# Fitting a minibinder to a ribonucleotide reductase stimulatory protein

A tyrosine on a surface loop is the landmark of this binding site, offering a ring to lean against and a hydroxyl for hydrogen bonding. It belongs to our target, the ribonucleotide reductase stimulatory protein from Bacillaceae. All structures and binding outcomes described here are computed, and none has been measured.

The target sequence: MLIAYLSLTGNVREFVEKTGMKSVEINYSDPCEEMDEPFIVIVPSYDEQITEVISSFVDYQMNRSHLIGFVGSGNLNFDGDYCFNAKDLSKKYNKPLLYTFEFSGTNNDLLNFKEELNHYAGTGIK

The starting binder, 73 residues long: SFRLRLSPELYEKLKRDYGDLFLEVYQAVQKEDTPGEKVAEAIKIAEENKSAAQIADILIYQTLKNAREEAAQ

Predicted complex (target, then binder):
């Protein structure tokens, strides 16, 4: 299972690095990279341009057929906008919102995230 | 030039939680003229100082929210 992710300030990238999992960083300016394995998307929360960039990535080639779900990075100071990009993408693609965390996540976030993924990896499509 | 605005409640919370680091990052971001330049400066600061990455995320979100609200007027 691959992690595709977008990171502007390095918070999401740090979380992904801490997982030790195989990953691909989505290029904000050119999100056209082909995924040929099952993958999840980890996305930060800023504005709807983030949703547009991730949609371009998911819609590229056969990527959508390998998509398992979304993970959100946000901040609780955003109130009702907590992880809104990940929530919007989950709804748009009808794929689960697997996990949410603040900034680069805690050690508990890493453990809970991996546990959640094991549920999908054990029952994954393909 | 575009002014980044924080609610008084959020400003005091960030000052309390991050201290002088918040003030330094906020001032540096505020000196940039446009929303895009403010976002770029916040990204640069986070890349140069991981301790500022949380502040940078918050200021990017607030900058883009402020800009969206002005465009809707």
């Amino acid at each position: 299972m691959l992690i595709a992710y977008l990171s502007l300030t390095g918070n999401v990238r740090e979380f992904v690095e801490k997982t030790g999992m195989k990953s691909v960083e989505i290029n904000y300016s050119d999100p056209c990279e082909e995924m040929d394995e099952p993958f999840i998307v980890i996305v930060p929360s800023y504005d709807e341009q983030i949703t547009e960039v991730i949609s371009s990535f998911v819609d590229y080639q056969m990527n959508r057929s390998h998509l398992i779900g979304f993970v959100g990075s946000g901040n609780l100071n955003f109130d009702g906008d907590y992880c809104f990009n990940a929530k919007d993408l989950s709804k748009k693609y009808n794929k689960p919102l697997l996990y949410t965390f603040e900034f680069s996540g805690t050690n508990n976030d890493l453990l809970n995230f991996k546990e959640e993924l094991n549920h999908y990896a054990g029952t994954g499509i393909k | 030039s575009f002014r980044l605005r924080l609610s008084p409640e959020l400003y005091e919370k960030l000052k309390r939680d991050y201290g002088d680091l918040f003030l330094e990052v906020y001032q540096a971001v505020q000196k940039e003229d446009t929303p895009g330049e403010k976002v770029a400066e916040a990204i640069k600061i986070a890349e140069e100082n991981k301790s500022a990455a949380q502040i940078a995320d918050i200021l990017i979100y607030q900058t883009l929210k402020n800009a969206r609200e002005e465009a809707a007027q």

The binder's fourth helix supplies most of the starting interface, meeting target residues that include T9, N11, Y46, F78 and F103. Its third helix rests against the target's L8 and T9, and its first reaches the target's N77. Each round makes one edit to the incumbent, the best design so far.

## Round 1: D57V

Is D57V a good idea or a bad one for binding? A bad one: predicted binding drops sharply. On the binder's fourth helix, D57 hydrogen-bonds to the target's T9, N11 and Y46 and lies against its F103. With valine, no reliable complex emerges, probably because a hydrocarbon side chain cannot satisfy those polar partners. D57 stays.

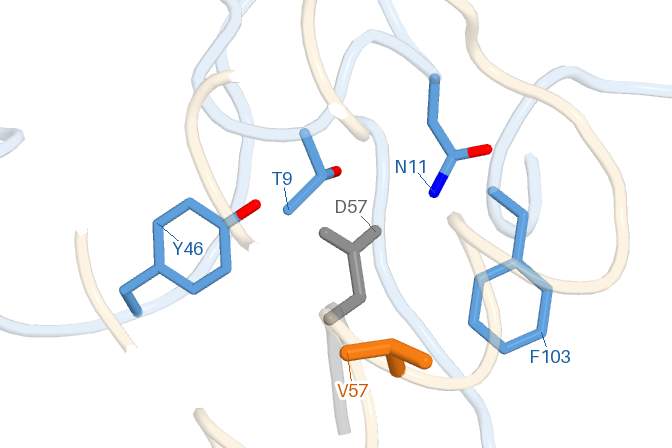
D57V laid onto the earlier design's pose, with the old side chain gray, the new one orange, and target T9, N11, Y46 and F103 blue. The close-ups each come from a single predicted structure, whose polar contacts are dashed; the text follows the consensus of the predictions, so the two can differ.

## Round 2: L64Y

If we swap in L64Y, does the binder hold the target any differently? Yes, it is predicted to hold on better. Leucine, farther along the fourth helix, touches only the target's D47, while tyrosine reaches its Y46 as well. The broad ring seems to cover this loop more fully, and its hydroxyl may suit the polar surroundings. This variant becomes the incumbent.

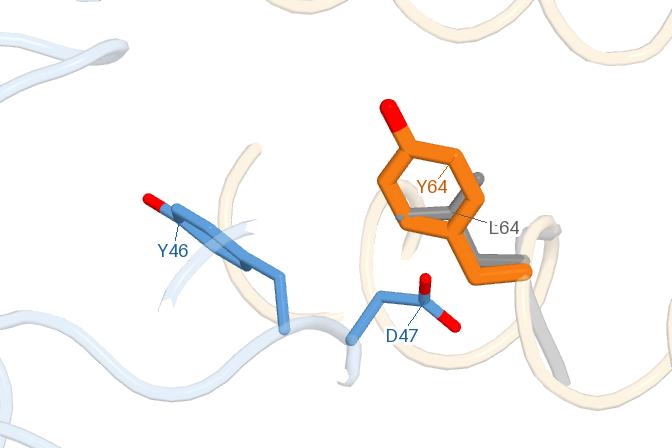
L64Y beside target Y46 and D47.

## Round 3: A53S

Would A53S be preferred over the incumbent for engaging the target? Yes, it is expected to bind better. The backbone of binder position 53, on the fourth helix, already hydrogen-bonds to the target's N11. Serine keeps that bond and adds another through its hydroxyl, plausibly securing the same partner with very little extra bulk. We carry S53 forward.

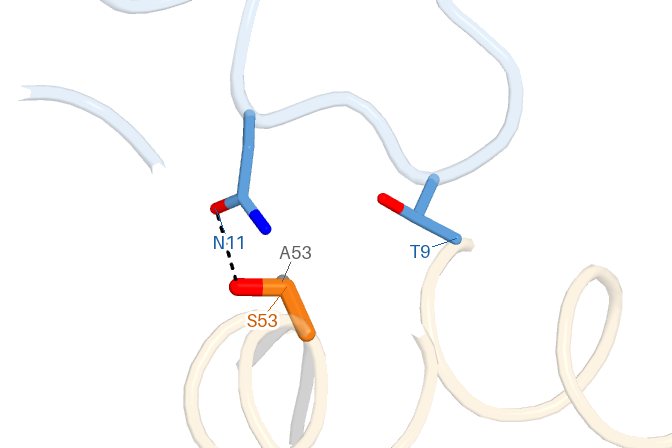
A53S with target T9 and N11.

## Round 4: Y64K

As we decide what to keep, should we expect Y64K to bind worse than the incumbent? Yes, the prediction is worse. Lysine still lies against the target's Y46 and D47 and forms a salt bridge with the latter. However, binder R68 loses its own bridge to that aspartate, and binder K13 loses a hydrogen bond it now makes to target N77. The new charge pair may merely replace an old one, at the price of the ring. Y64 stays.

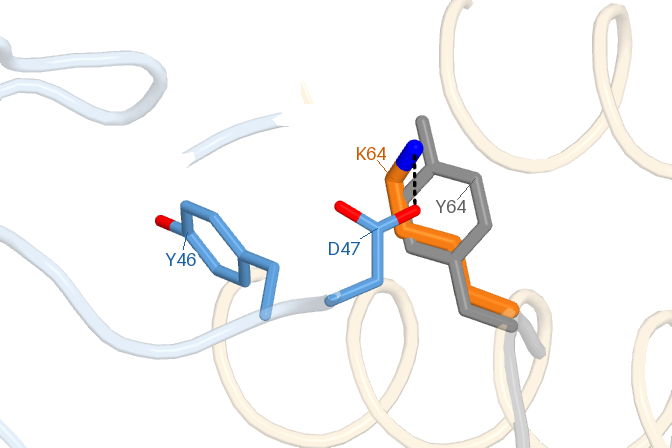
Y64K beside target Y46 and D47.

## Round 5: I58L

How about I58L: good move or bad? Bad, as modelled binding falls. In the incumbent, this fourth-helix isoleucine rests on the target's F103. Leucine also reaches target N75 and F78, but the hydrogen bond from binder K13 to target N77 disappears. Moving the side chain's branch may shift how the binder sits, so touching more residues need not help. We keep I58.

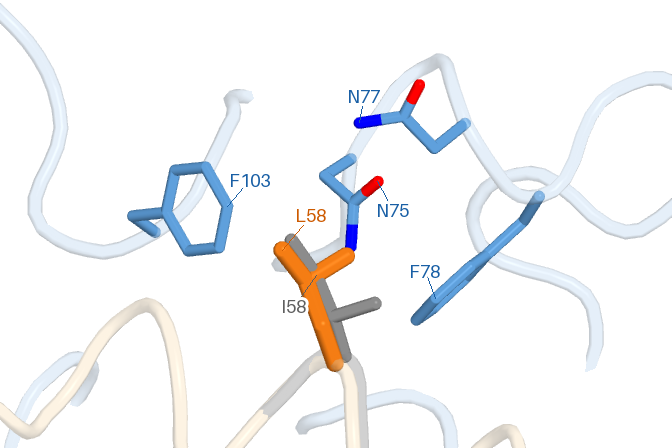
I58L among target N75, N77, F78 and F103.

## Round 6: I60F

Does the binder's grip change if we put in I60F? Yes, it is predicted to weaken greatly. Isoleucine on the fourth helix nestles against the target's Y46, whereas the phenylalanine variant cannot be placed on the target with confidence. Pairing two aromatic rings can be favorable, but this spot may lack room for a larger, rigid group. I60 remains.

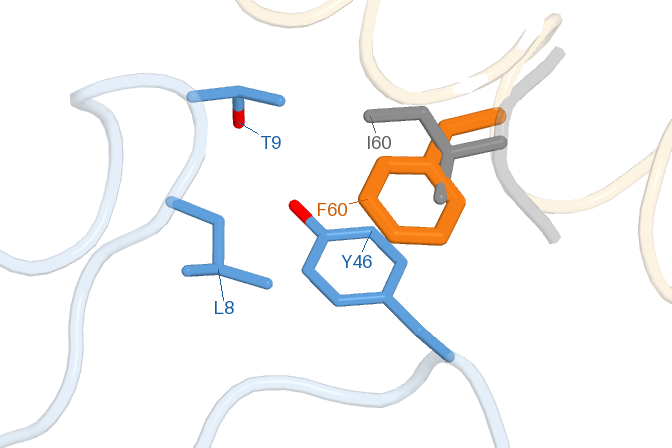
I60F with target L8, T9 and Y46.

## Round 7: K13R

Would we choose K13R over the incumbent? No, the incumbent is predicted to bind better. From the binder's first helix, lysine both hydrogen-bonds to the target's N77 and lies snugly against it. Arginine retains a hydrogen bond but gives up the close packing. The charge is unchanged, which suggests that its wide, flat tip fits less well.

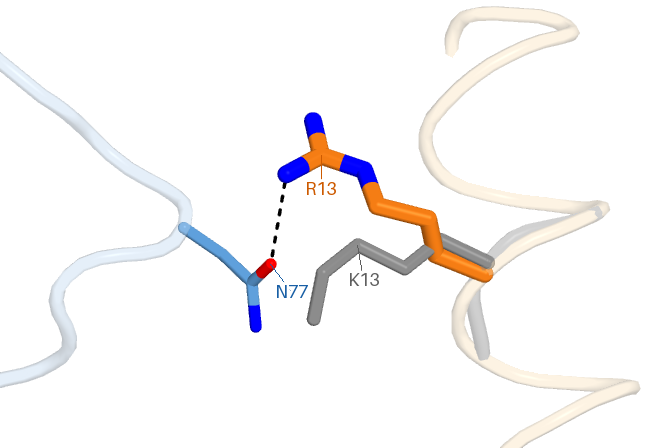
K13R beside target N77.

## Round 8: L14M

Before we keep or discard L14M, should it bind worse than the incumbent? Yes, computed binding is weaker. This first-helix leucine only grazes the target's N77, and methionine makes no lasting target contact. Its binder neighbor K13, though, loses the hydrogen bond to that asparagine. Leucine may help hold the helix in position, and it stays.

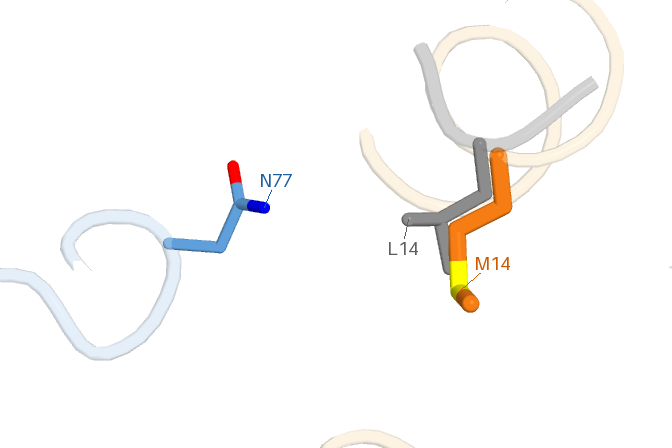
L14M shown with target N77.

## Round 9: A46G

Is A46G good or bad for binding? Bad: predicted affinity drops. Alanine on the binder's third helix sits against the target's T9, which glycine hardly reaches. Binder E47 comes into contact with that threonine, while binder K13 loses its bond to target N77. Removing the methyl probably loosens the fit, and glycine also tends to destabilize helices. We retain alanine.

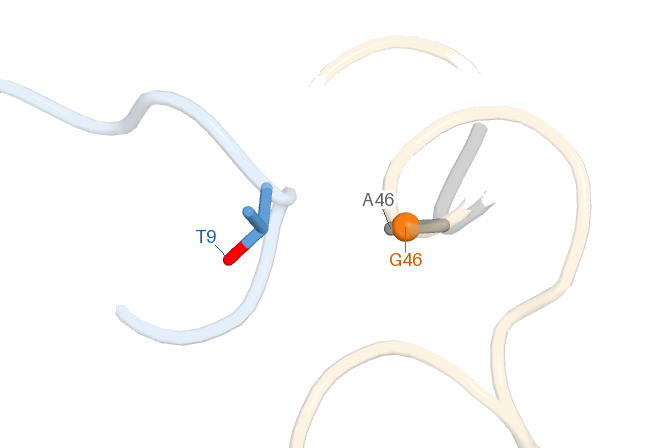
A46G beside target T9.

## Round 10: Q54T

With Q54T swapped in, does the binder hold on any differently? Yes, its modelled hold is far weaker. Both side chains meet the target's F103 from the fourth helix, and the only contact lost is the bond between binder K13 and target N77. That hardly explains so large a drop, though a short, beta-branched residue may sit poorly in this helix. Q54 stays.

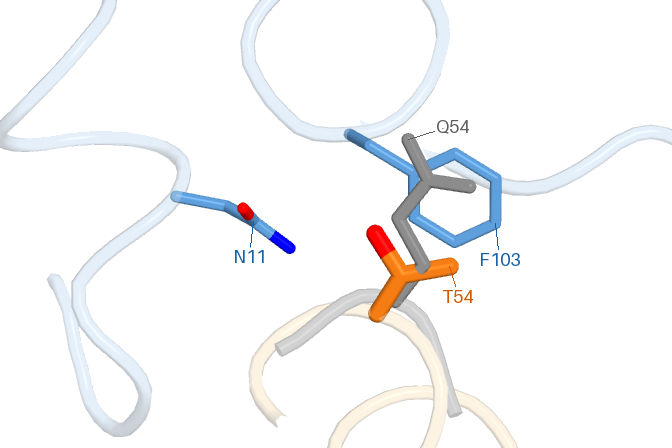
Q54T with target N11 and F103.

## Round 11: D57N

Is D57N preferable to the incumbent for engaging the target? No, the incumbent is predicted to bind far better. Aspartate hydrogen-bonds to the target's T9, N11 and Y46, but the asparagine variant finds no convincing bound arrangement. Although similar in size, asparagine removes the charge and replaces an accepting oxygen with a donating amide nitrogen, which likely mismatches these partners.

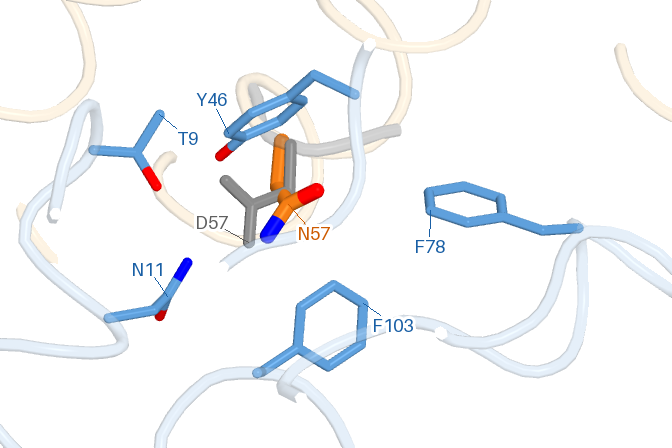
D57N among target T9, N11, Y46, F78 and F103.

## Round 12: Y61Q

In choosing what to keep, should we count on Y61Q binding worse? No, it is expected to bind better. On the fourth helix, tyrosine touches the target's Y46, F78, D81 and F84 and hydrogen-bonds to that D81. Glutamine keeps only the first two contacts, but binder I58 and Q62 now also meet target F78. A slimmer side chain may let the helix settle against that ring. This is the new incumbent.

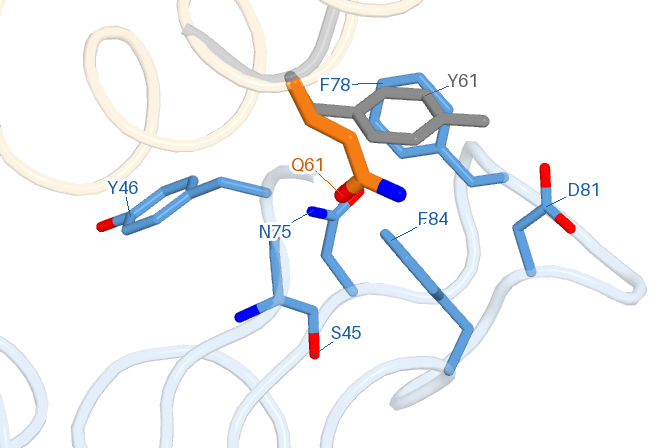
Y61Q among target S45, Y46, N75, F78, D81 and F84.

## Round 13: Q61N

And Q61N, good idea or bad? Bad, with a steep fall in predicted binding. Asparagine, one carbon shorter, still touches the target's F78 and gains a hydrogen bond to the backbone of its S45, but loses contact with its Y46. Spanning the two aromatic residues appears to matter more than the added bond. We keep Q61.

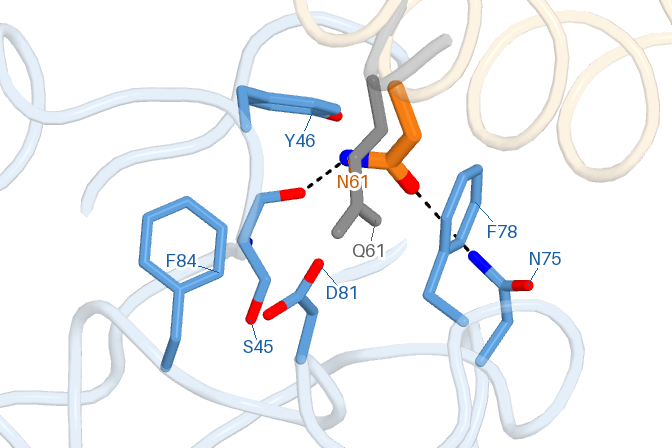
Q61N among target S45, Y46, N75, F78, D81 and F84.

## Round 14: A46S

If we try A46S, does the hold on the target change? Not really; it is predicted to be about the same. Serine rests on the target's T9 as alanine does, and its hydroxyl finds no hydrogen bond across the interface. Taken with the glycine result, this suggests that the first side-chain carbon does the useful work. The incumbent keeps alanine.

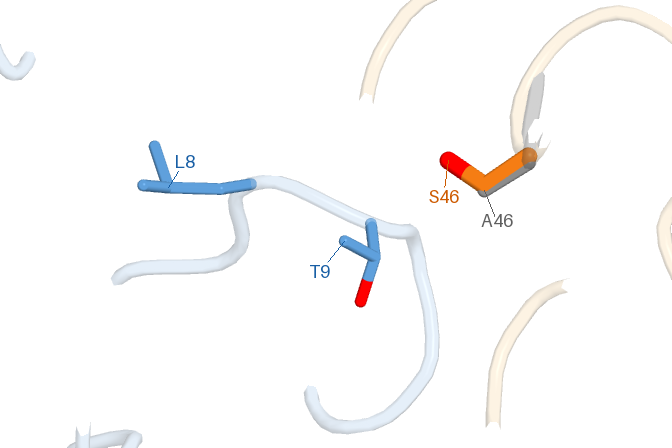
A46S beside target L8 and T9.

## Round 15: D57Y

Would D57Y be favored over the incumbent? No, the incumbent has the better computed binding. Tyrosine lies against the target's N11, Y46, G74 and F103, and hydrogen-bonds to the backbones of its S45, S73 and G74 and to the S73 side chain. Binder Q61 also gains a bond to target N75. Yet aspartate's bonds to target T9, N11 and Y46 are gone, as is the side-chain bond from binder S53 to target N11. The new network apparently repays only part of that loss.

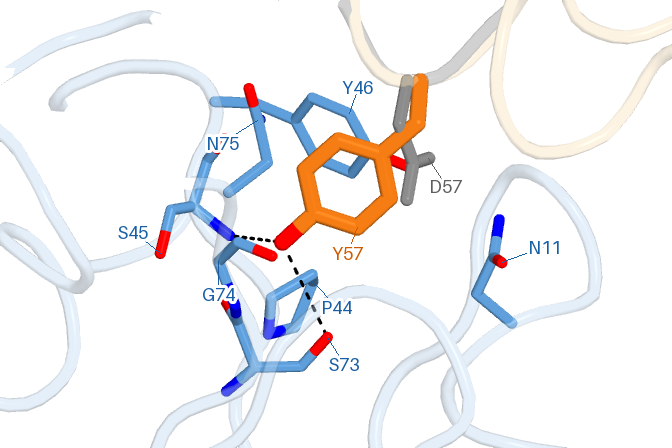
D57Y among target N11, P44, S45, Y46, S73, G74 and N75.

## Round 16: S53E

As we weigh S53E, should it bind worse than the incumbent? Yes, far worse by prediction. Serine engages the target's N11 through both backbone and hydroxyl, while glutamate yields no trustworthy model of the complex. Where the binder's backbone comes this close, there is probably little room for a long, charged side chain. S53 remains.

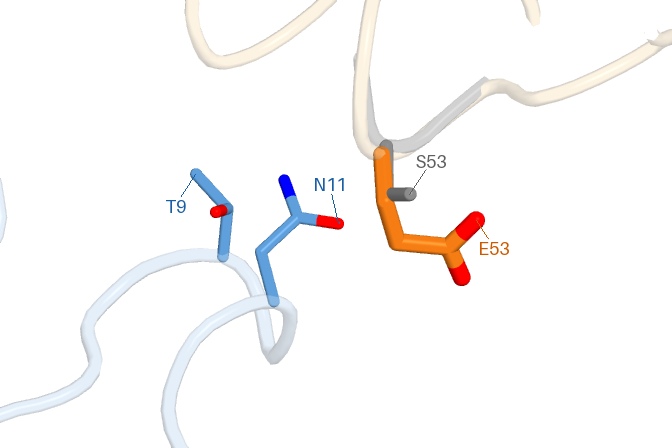
S53E with target T9 and N11.

## Round 17: Q54E

Is Q54E a good or a bad idea? Neither, really: predicted binding holds steady. Glutamate leans on the target's F103 just as glutamine does. Since threonine fares much worse here, length and shape seem to count for more than charge. With nothing gained, the incumbent keeps Q54.

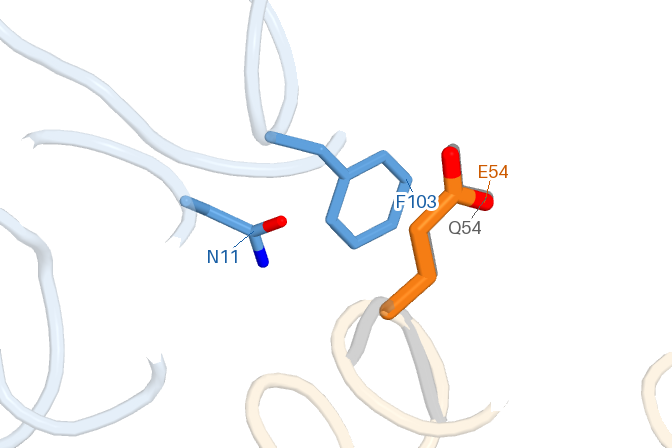
Q54E with target N11 and F103.

## Round 18: D57E

Does swapping in D57E alter the binder's hold? Yes, it is modelled as weaker. Glutamate preserves the charge and the hydrogen bonds to the target's T9, N11 and Y46, and binder Q61 gains a bond to target N75. However, its packing against target T9 is lost. The extra carbon may force a less comfortable geometry on the same bonds. D57 stays.

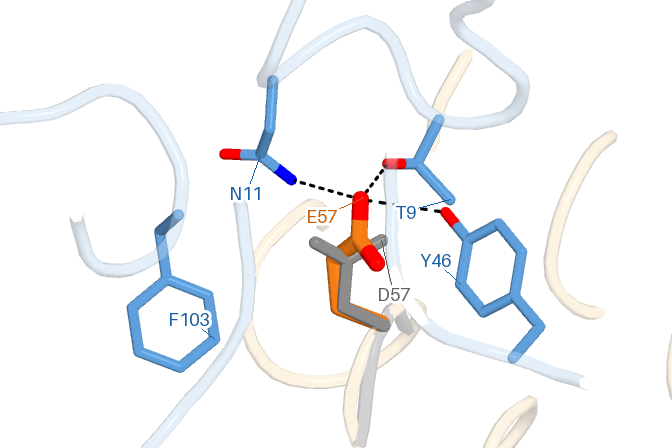
D57E among target T9, N11, Y46 and F103.

## Round 19: Q61W

Would Q61W engage the target better than the incumbent? No, its predicted binding is much worse. Tryptophan still meets the target's Y46 and F78 and adds packing and a hydrogen bond with its D81, while binder K13 gains packing against target N77. But binder I58 and Q62 both lose touch with target F78. As with tyrosine, a bulky ring may prop the helix away from that residue. Q61 stays.

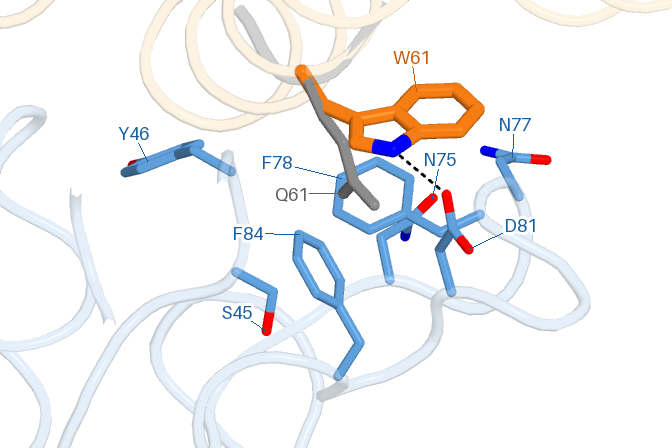
Q61W among target S45, Y46, N75, N77, F78, D81 and F84.

## What this target wants from a binder

The best design combines L64Y, A53S and Y61Q. It is predicted to bind far better than the starting binder, and its interface is modelled with confidence.

Its sequence: SFRLRLSPELYEKLKRDYGDLFLEVYQAVQKEDTPGEKVAEAIKIAEENKSASQIADILIQQTYKNAREEAAQ

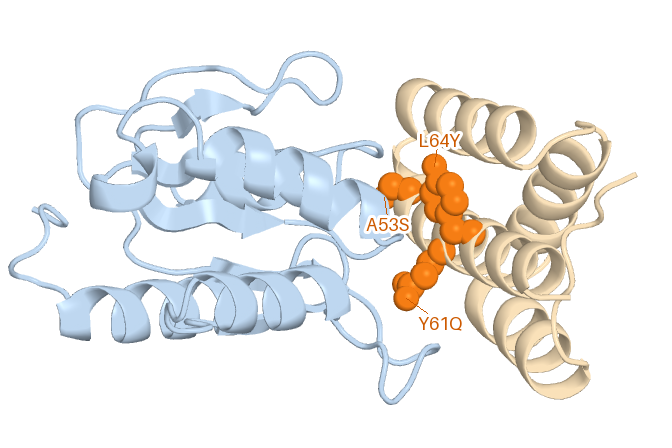
The whole final complex, with the target pale blue, the binder pale orange and the side chains changed from the start as orange spheres.

The predictions favor a precisely fitted polar center on the binder's fourth helix. Aspartate at 57 bonds to the target's T9, N11 and Y46 and outperforms every replacement tried, even its closest chemical relatives. A small serine at 53 reinforces the link to target N11.

Around that center, they favor side chains sized to the target's aromatic rings. Binder I60, Q61 and Y64 gather around target Y46, and binder I58, Q61 and Q62 share target F78. Target F103 meets binder I58 and either glutamine or glutamate at 54. On the other helices, alanine or serine at binder position 46 suits target T9, and binder K13, with L14 beside it, suits target N77.

The models argue against extra bulk at binder position 60, large rings or a shortened amide at 61, glutamate at 53, threonine at 54, glycine at 46 and lysine at 64. They also favor judging an edit by the whole interface, since a side chain that gains contacts can cost its neighbors theirs.